Mutating a minibinder against an archaeal Sm domain-containing protein

The binder covers a surface of this archaeal Sm domain-containing protein where a glutamate-rich loop runs into a helix, beside a partly hydrophobic patch near the C terminus. All structures and binding outcomes here are computed predictions, and none has been measured.

Target sequence: MSIRLYNTELQTLIDKIVKVYCDDDKYFVGQLKGVSEDSNLILVNVKNEKSKEFPKILLKSSFYNYVSVEEEPFPMQALAERISKIFSKGHVNYIPEQNVISILNGKIIVDENGVRGSGPSADRVKKIFEQFKMDLE

Starting binder, 93 residues: QRRYVSPELLERAIALLPEGARPRDYPAGEFAREEHGPSPEVIRAELALAQFLRYAVYRRVRRLRAEGLEGSEQVRELERALAELRRRLRELQ

Backbone model:
């Protein structure tokens, strides 16, 4: 994996809750606020393995082994269940590997950021999506 | 061990959320006959509800912690429900 691709993936985690694993079972859990070109991290509202709290940690890339996302995935399967109520059987397909919903053989695609597609069916899906997000508030 | 999320866990998680976050599409306590187990449709709906609740409870905990309430009984109850939802969902996958 190229260094550019790795750093690009880290940048997609900005604002998410992450767990950063260090040596000797030490770790930090917090919100990722920054990633440098050298993969140094800025975390805020951090707790470590002993429940000690830090408002902010600046962590050099040499001090951690790997990073995992601790934020819960958007509940796309629950959304798919709601959408399925207004479409015929087999027309709404949840794709777990990408956490997306494909509707009408890909004419409408739903991910956590929104609905892609056009026409009356896409408009109905968008209304469901917006209400679903409001219910999660 | 059941092959689905218990109704008691779902009901407890719902009770911990504000009214606006309660899903109305799945009334608490409505199950297929217990002797034969729930239908595939009920199992799918309960799984979807559990995934919704896991996320909703997670966001509630996150918000309360940001407000400085991480030591409250409310947050502890939410964290317990979240842990149970996570465990049950892992067992069902």
């Amino acid at each position: 994996m190229s260094i550019r691709l790795y750093n690009t993936e880290l940048q997609t985690l900005i604002d998410k809750i992450v767990k950063v694993y260090c040596d000797d079972d030490k770790y930090f859990v917090g919100q990722l606020k920054g990633v440098s070109e050298d993969s140094n991290l800025i975390l805020v509202n951090v707790k470590n393995e002993k429940s000690k709290e830090f408002p902010k940690i600046l962590l050099k890339s040499s001090f951690y082994n790997y990073v995992s996302v601790e934020e819960e995935p958007f509940p796309m399967q629950a959304l798919a269940e709601r959408i399925s109520k207004i479409f015929s059987k087999g027309h709404v397909n949840y794709i777990p590997e990408q956490n997306v919903i494909s509707i009408l053989n890909g004419k409408i695609i739903v991910d956590e950021n929104g609905v892609r597609g056009s026409g009356p069916s896409a408009d109905r899906v968008k209304k469901i999506f917006e209400q679903f997000k409001m219910d999660l508030e | 061990q059941r092959r689905y999320v218990s109704p008691e866990l779902l009901e407890r998680a719902i009770a911990l959320l504000p009214e606006g976050a309660r899903p109305r599409d799945y009334p608490a306590g409505e199950f297929a006959r217990e002797e034969h187990g729930p239908s595939p449709e009920v199992i799918r709906a309960e799984l979807a509800l559990a995934q919704f609740l896991r996320y909703a409870v997670y966001r509630r905990v996150r918000r309360l912690r940001a407000e400085g309430l991480e030591g409250s009984e409310q947050v502890r109850e939410l964290e317990r429900a979240l842990a149970e939802l996570r465990r049950r969902l892992r067992e069902l996958q």

The binder's third helix makes most of the starting interface. Its A48 and Q51 meet the target helix carrying Q77, A78 and E81, its F52 lies against target F132, D135 and L136, and its R54, Y55 and Y58 follow the target loop from E71 to P75. Each mutant is made from the best design so far, the incumbent, and compared with it. Mutations are always in the binder, and they are carried forward only when the mutant becomes the incumbent.

1. What does Y58K do in the third helix? Result: It is predicted to weaken binding. The tyrosine rests against target E71 and E72, and with lysine the binder has no reliable placement. A positive charge might seem suited to these glutamates, but the broad surface of the ring probably matters more.

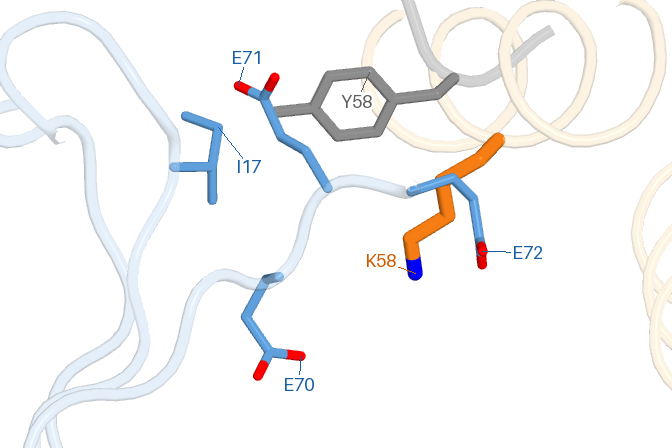
Y58K near target I17, E70, E71 and E72, with the old side chain gray, the new one orange and target residues blue. Here and below, any dashes link polar atoms that lie close in one sampled model; the description keeps to bonds found in a majority of the models.

2. How does A21E+Y58F fare? Result: The pair is predicted to be strongly deleterious, and the bound position becomes uncertain. Binder A21, in a loop, grazes target D135, so a glutamate there could be repelled. Phenylalanine retains the ring that lay on target E71 and E72 but lacks the hydroxyl. Either mutation could be responsible.

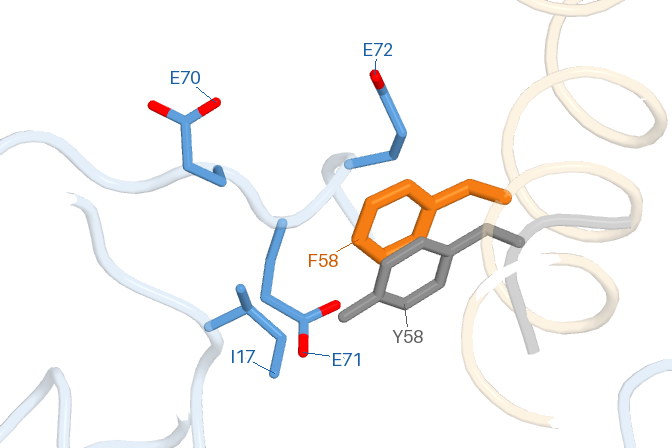
Y58F beside target I17, E70, E71 and E72.

3. What happens with Y58F+R86W? Result: Predicted binding is much weaker, with no dependable arrangement of the complex. Binder R86, in the fourth helix, forms a salt bridge with target E72 that tryptophan cannot make. Both mutations alter partners of that glutamate, and their effects cannot be separated.

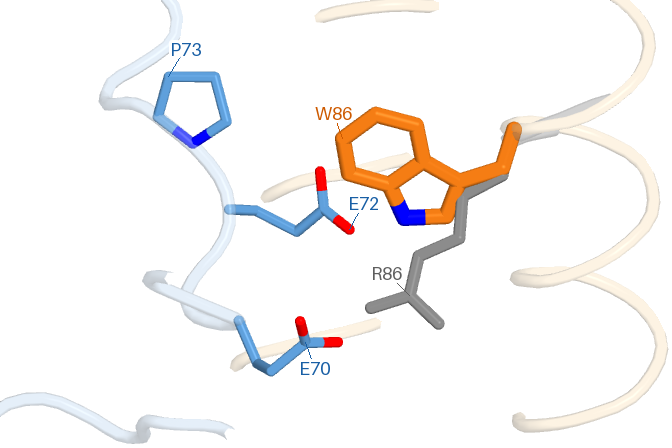
R86W laid onto the earlier design's pose, with target E70, E72 and P73.

4. What is the effect of A48H+F52V, both in the third helix? Result: It is predicted to be deleterious. Histidine adds target Q77 to alanine's contacts with A78 and E81. Valine touches target P75 instead of the F132, D135 and L136 covered by phenylalanine. The binder shifts, and its D25 loses a salt bridge to target K85. Valine may be too short to reach the hydrophobic patch, though the histidine could also drive the shift.

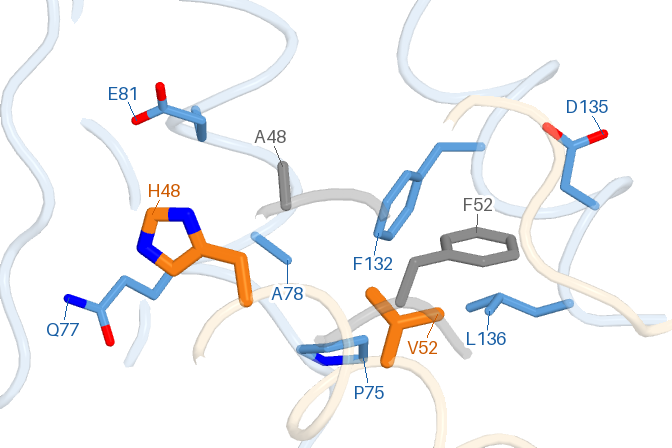
A48H+F52V among target P75, Q77, A78, E81, F132, D135 and L136.

5. How does A48T+Y58P compare with the incumbent? Result: It is predicted to weaken binding greatly, and no clear docking emerges. Proline removes the ring lying on target E71 and E72 and probably distorts the third helix. Threonine, replacing the alanine against target A78 and E81, is also less suited to a helix.

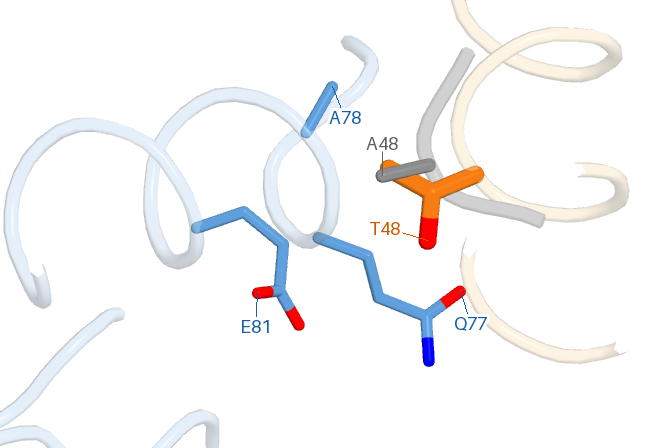
A48T beside target Q77, A78 and E81.

6. What does V61I change? Result: It is predicted to be neutral, and the incumbent stays. Neither valine nor isoleucine at this third-helix position keeps in contact with the target, which probably explains why the extra carbon makes little difference.

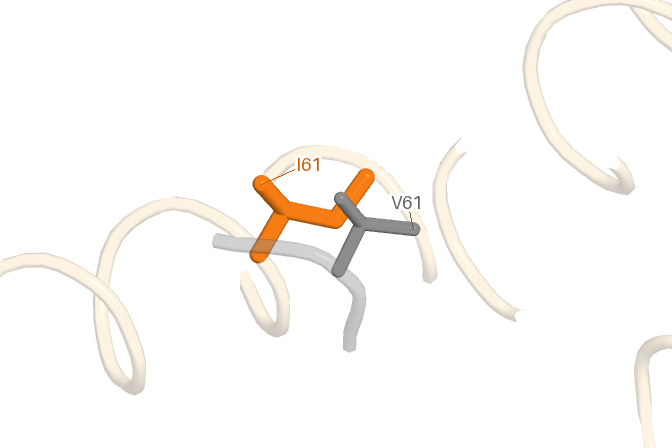
V61I, with no target residue close enough to be drawn.

7. What follows from D25W+A48E? Result: The combination is predicted to weaken binding. Binder E48 stays against target A78 and E81 and gains a salt bridge to R82, while binder Q51 gains a hydrogen bond to the target A78 backbone. In the binder's loop, however, W25 gives up the salt bridge to target K85 and only brushes R82. That loss, or the new acid beside target E81, may outweigh the gains.

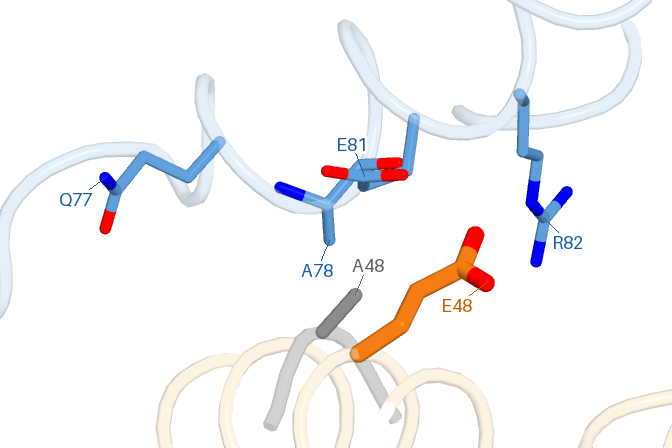
A48E with target Q77, A78, E81 and R82.

8. How does the binder respond to A48S+F52G? Result: A large loss of binding is predicted, and its placement is unresolved. Glycine removes the ring covering target F132, D135 and L136, and serine puts a polar group against target A78 and E81. Both also favor a helix less than the residues they replace, which may add to the damage.

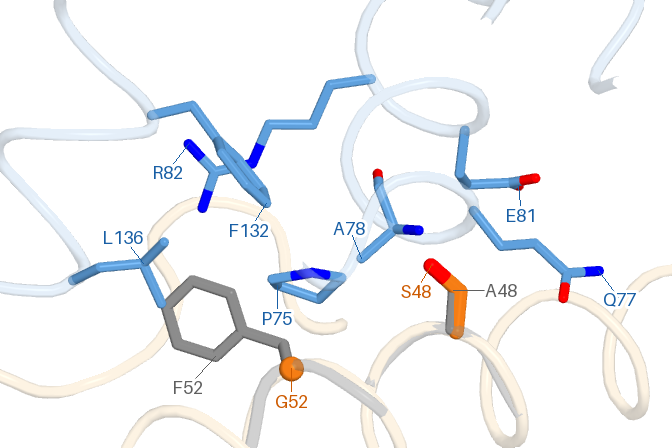
A48S+F52G laid onto the earlier design's pose, near target A78, E81, F132 and L136.

9. What does E70D do in the loop after the binder's third helix? Result: It is predicted to strengthen binding, and the mutant becomes the incumbent. The glutamate sits near a like charge, target E53. Aspartate does too, but it also forms a salt bridge with target K47. The shorter side chain seems to place its charge better, even though the bridge from binder D25 to target K85 disappears.

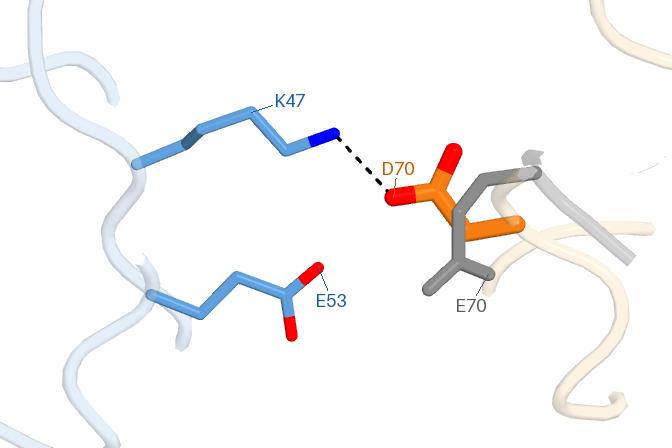
Binder E70D with target K47 and E53.

10. What is the outcome of A21D+R63Y? Result: It is predicted to be highly deleterious, leaving no trustworthy bound structure. Binder A21 skims target D135, L136 and E137, and binder R63, in the third helix, just reaches E137. Adding an acid and removing a base beside this acidic terminus plausibly creates repulsion.

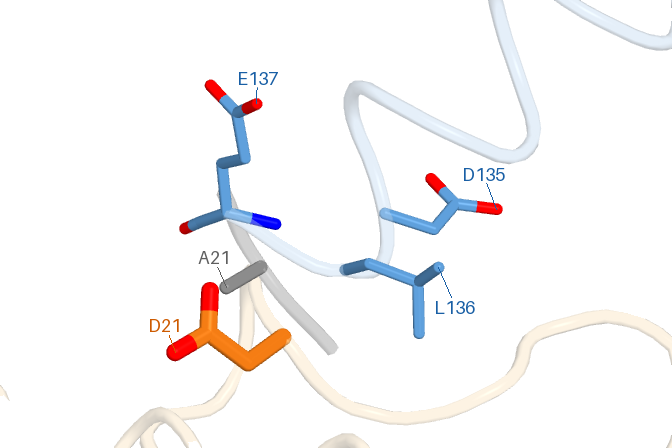
A21D near target D135, L136 and E137.

11. How does Q51D fare in the third helix? Result: It is predicted to be beneficial and is carried forward. Glutamine touches and hydrogen-bonds to target Q77. Aspartate nestles against target P75, Q77 and A78 and hydrogen-bonds to the backbone of Q77 and A78. These lie at the start of a helix, where exposed NH groups suit a negative charge, so it probably acts as a cap. Binder R54 also moves its packing from target E72 to P73 and bonds to that backbone, while binder A48 leaves target A78.

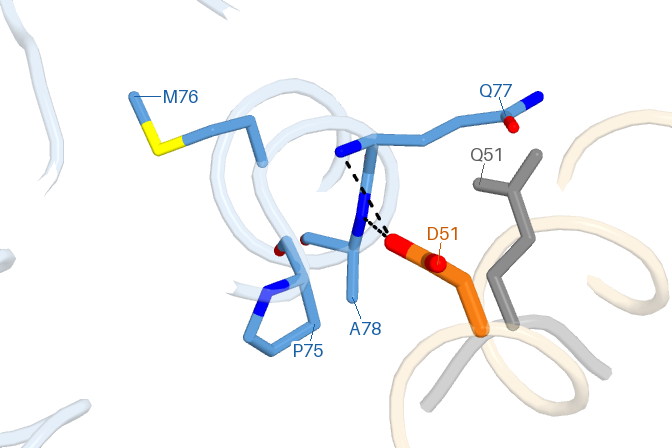
Q51D with target P75, M76, Q77 and A78.

12. What happens with I14R+R24N? Result: Predicted binding strengthens, making this the new incumbent. In the binder's loop, position 24 trades a salt bridge with target D135 for packing against A78 and R82, with hydrogen bonds to R82 and the A78 backbone. Binder R22 now rests on target D135, and its backbone bonds to target R82 and the D135 backbone, although binder R62 loses its bridge to target E71. Position 14, in the first helix, makes no lasting contact before or after. The reseated loop is the likelier explanation, but neither mutation is tested alone.

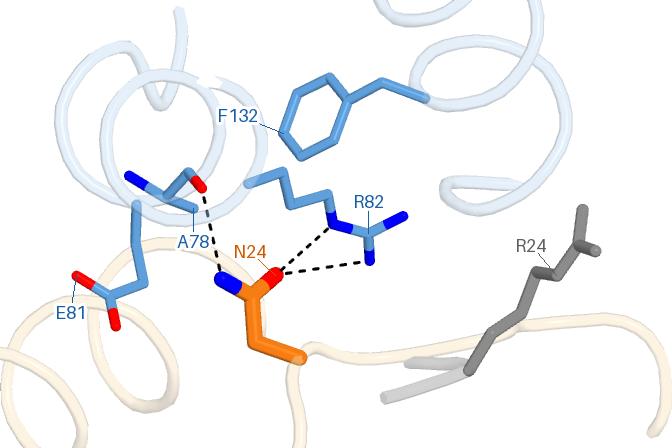
R24N with the old binder laid onto the new pose, beside target A78, E81, R82 and F132.

13. What is the effect of D51E? Result: It is predicted to weaken binding. Glutamate keeps the hydrogen bond to the target A78 backbone but loses the one to Q77. Binder R54 leaves target P73, and binder R86 no longer lies against target E72. Since the charge is unchanged, the extra length probably spoils the fit at the start of the target helix.

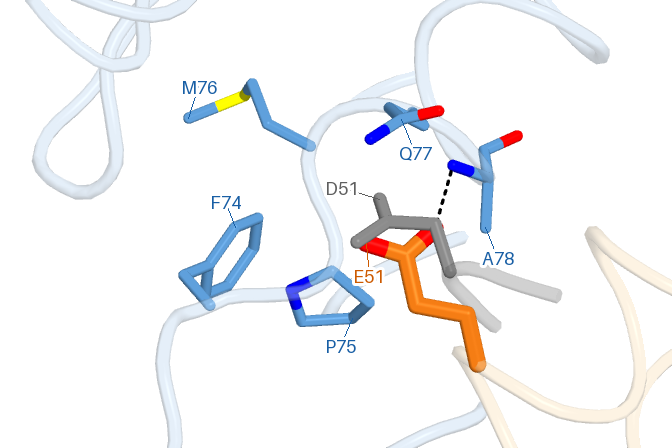
D51E with target F74, P75, M76, Q77 and A78.

14. How does A21L compare? Result: The mutation is predicted to be deleterious. Like alanine, leucine makes only glancing contact around target D135 and E137. Binder R62 regains its salt bridge to target E71, but the backbone bond between binder R22 and target D135 goes, suggesting that the added bulk displaces the loop.

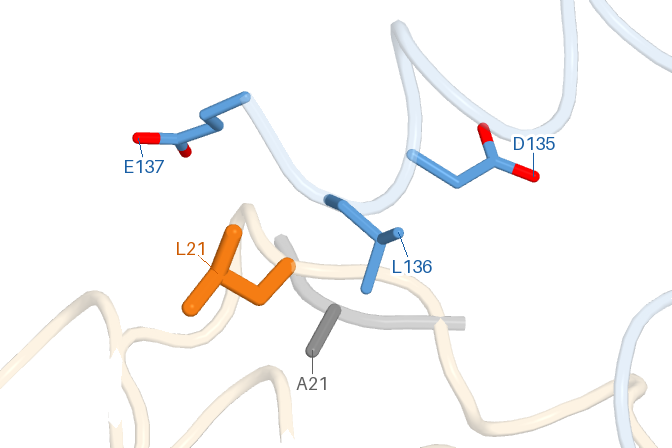
A21L beside target D135, L136 and E137.

15. What does L82H do in the binder's fourth helix? Result: Weaker binding is predicted. Histidine lies against target E72 as leucine does and adds a hydrogen bond to it, yet elsewhere binder R22 loses its hold on target R82 and D135. The local contacts do not explain the outcome.

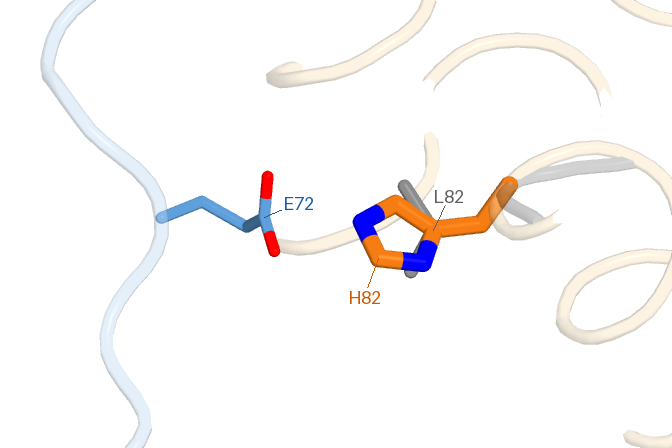
L82H with the old binder laid onto the new pose, next to target E72.

16. What follows from D51Q+F52W? Result: The pair is predicted to be deleterious. Tryptophan keeps phenylalanine's contacts with target F132, D135 and L136 and also reaches A78. Glutamine bonds to target Q77 but gives up aspartate's backbone bonds, and binder R54 withdraws from target P73. Given mutant 11, losing the cap is a likely cause, while tryptophan's own effect remains unknown.

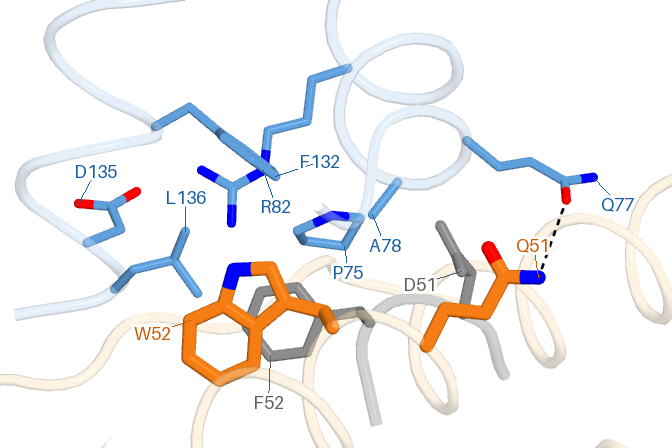
D51Q+F52W among target P75, Q77, A78, F132, D135 and L136.

17. How does Y55F+Y58L fare in the third helix? Result: It is predicted to weaken binding sharply. Binder F55 keeps the tyrosine's contacts with target E72 through P75 and L136, whereas L58 retains target E72 but loses E71. Binder R22 and N24 also lose hydrogen bonds, and binder R65 approaches the like charge of target K47, despite new salt bridges elsewhere. The missing ring at 58 is a plausible cause, but the hydroxyl at 55 may matter too.

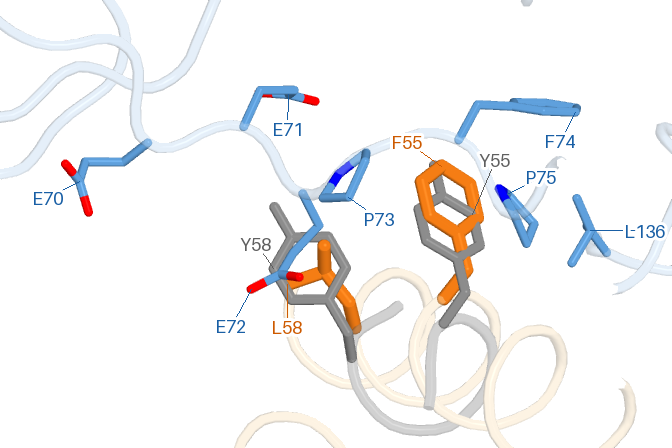
Y55F+Y58L along target E70 through P75, with L136.

18. What does A48R change? Result: Binding is predicted to weaken. Alanine now touches only target E81, while arginine also contacts A78 and hydrogen-bonds to Q77. In exchange, binder R22 and N24 lose hydrogen bonds to target R82 and A78 respectively, and binder D51 loses its packing against target Q77. The long side chain appears to crowd its neighbors.

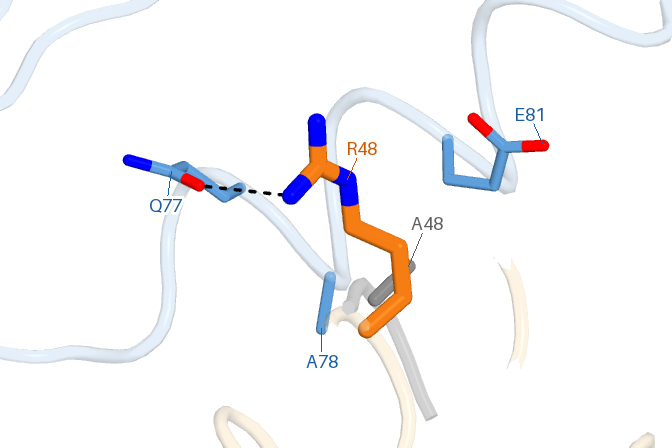
A48R against target Q77, A78 and E81.

19. What is the outcome of R22Y+A56W? Result: It is predicted to be deleterious. In the third helix, tryptophan turns alanine's faint contact with target L136 into firm packing. Binder Y22, however, merely grazes target R82 and lacks arginine's backbone bonds to R82 and D135, and binder N24 loses its hydrogen bonds too. Either large ring could be unseating the loop.

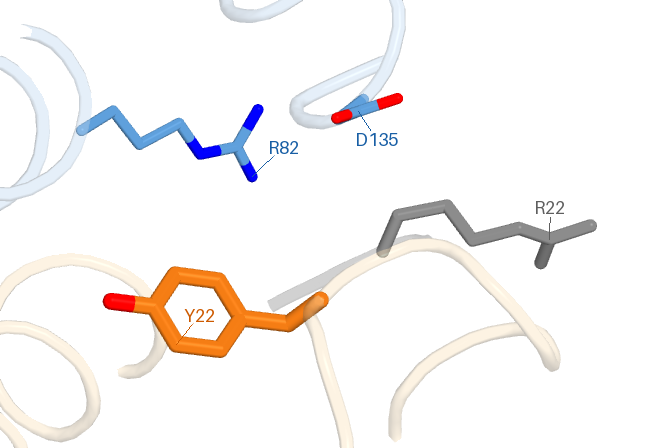
R22Y near target R82 and D135.

The best design is mutant 12, which carries I14R+R24N+Q51D+E70D. It is predicted to bind far more strongly than the starting binder, and its interface is modelled with confidence.

Final sequence: QRRYVSPELLERARALLPEGARPNDYPAGEFAREEHGPSPEVIRAELALADFLRYAVYRRVRRLRAEGLDGSEQVRELERALAELRRRLRELQ

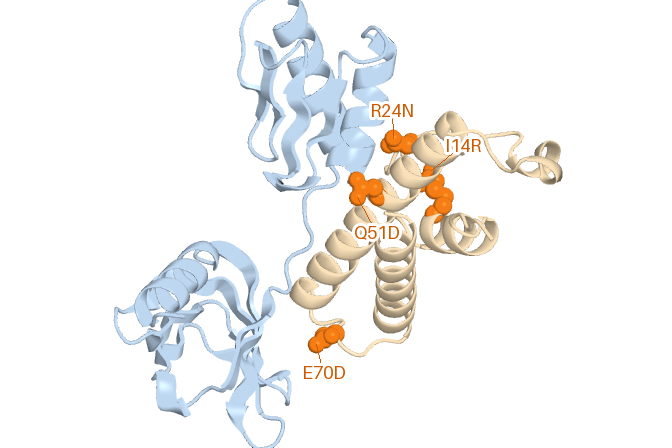
The whole final complex, with the target pale blue, the binder pale orange and the side chains that differ from the start as orange spheres.

The predictions favor a binder with aromatic side chains along its third helix: F52 on target F132, D135 and L136, Y55 across target E72 to P75, and Y58 on target E71 and E72. Every mutant altering these rings fares worse, although only Y58K tests one alone. Around them, binder R44 pairs with target E81, and binder R54 and R86 with target E72.

They also favor short, well-placed polar side chains. Aspartate at binder 51 suits the backbone of target Q77 and A78 better than glutamate or glutamine does, and aspartate at binder 70 pairs with target K47. Binder N24, introduced together with R14, accompanies a loop seated against target A78, R82 and D135.

They disfavor bulk at binder 21 and 48, where alanine is never bettered. On the weaker evidence of paired mutations, they also disfavor acids near the target's acidic C terminus and proline or glycine in the third helix. A new contact is best avoided when it comes at the cost of the hydrogen bonds made by binder R22, N24 and D51.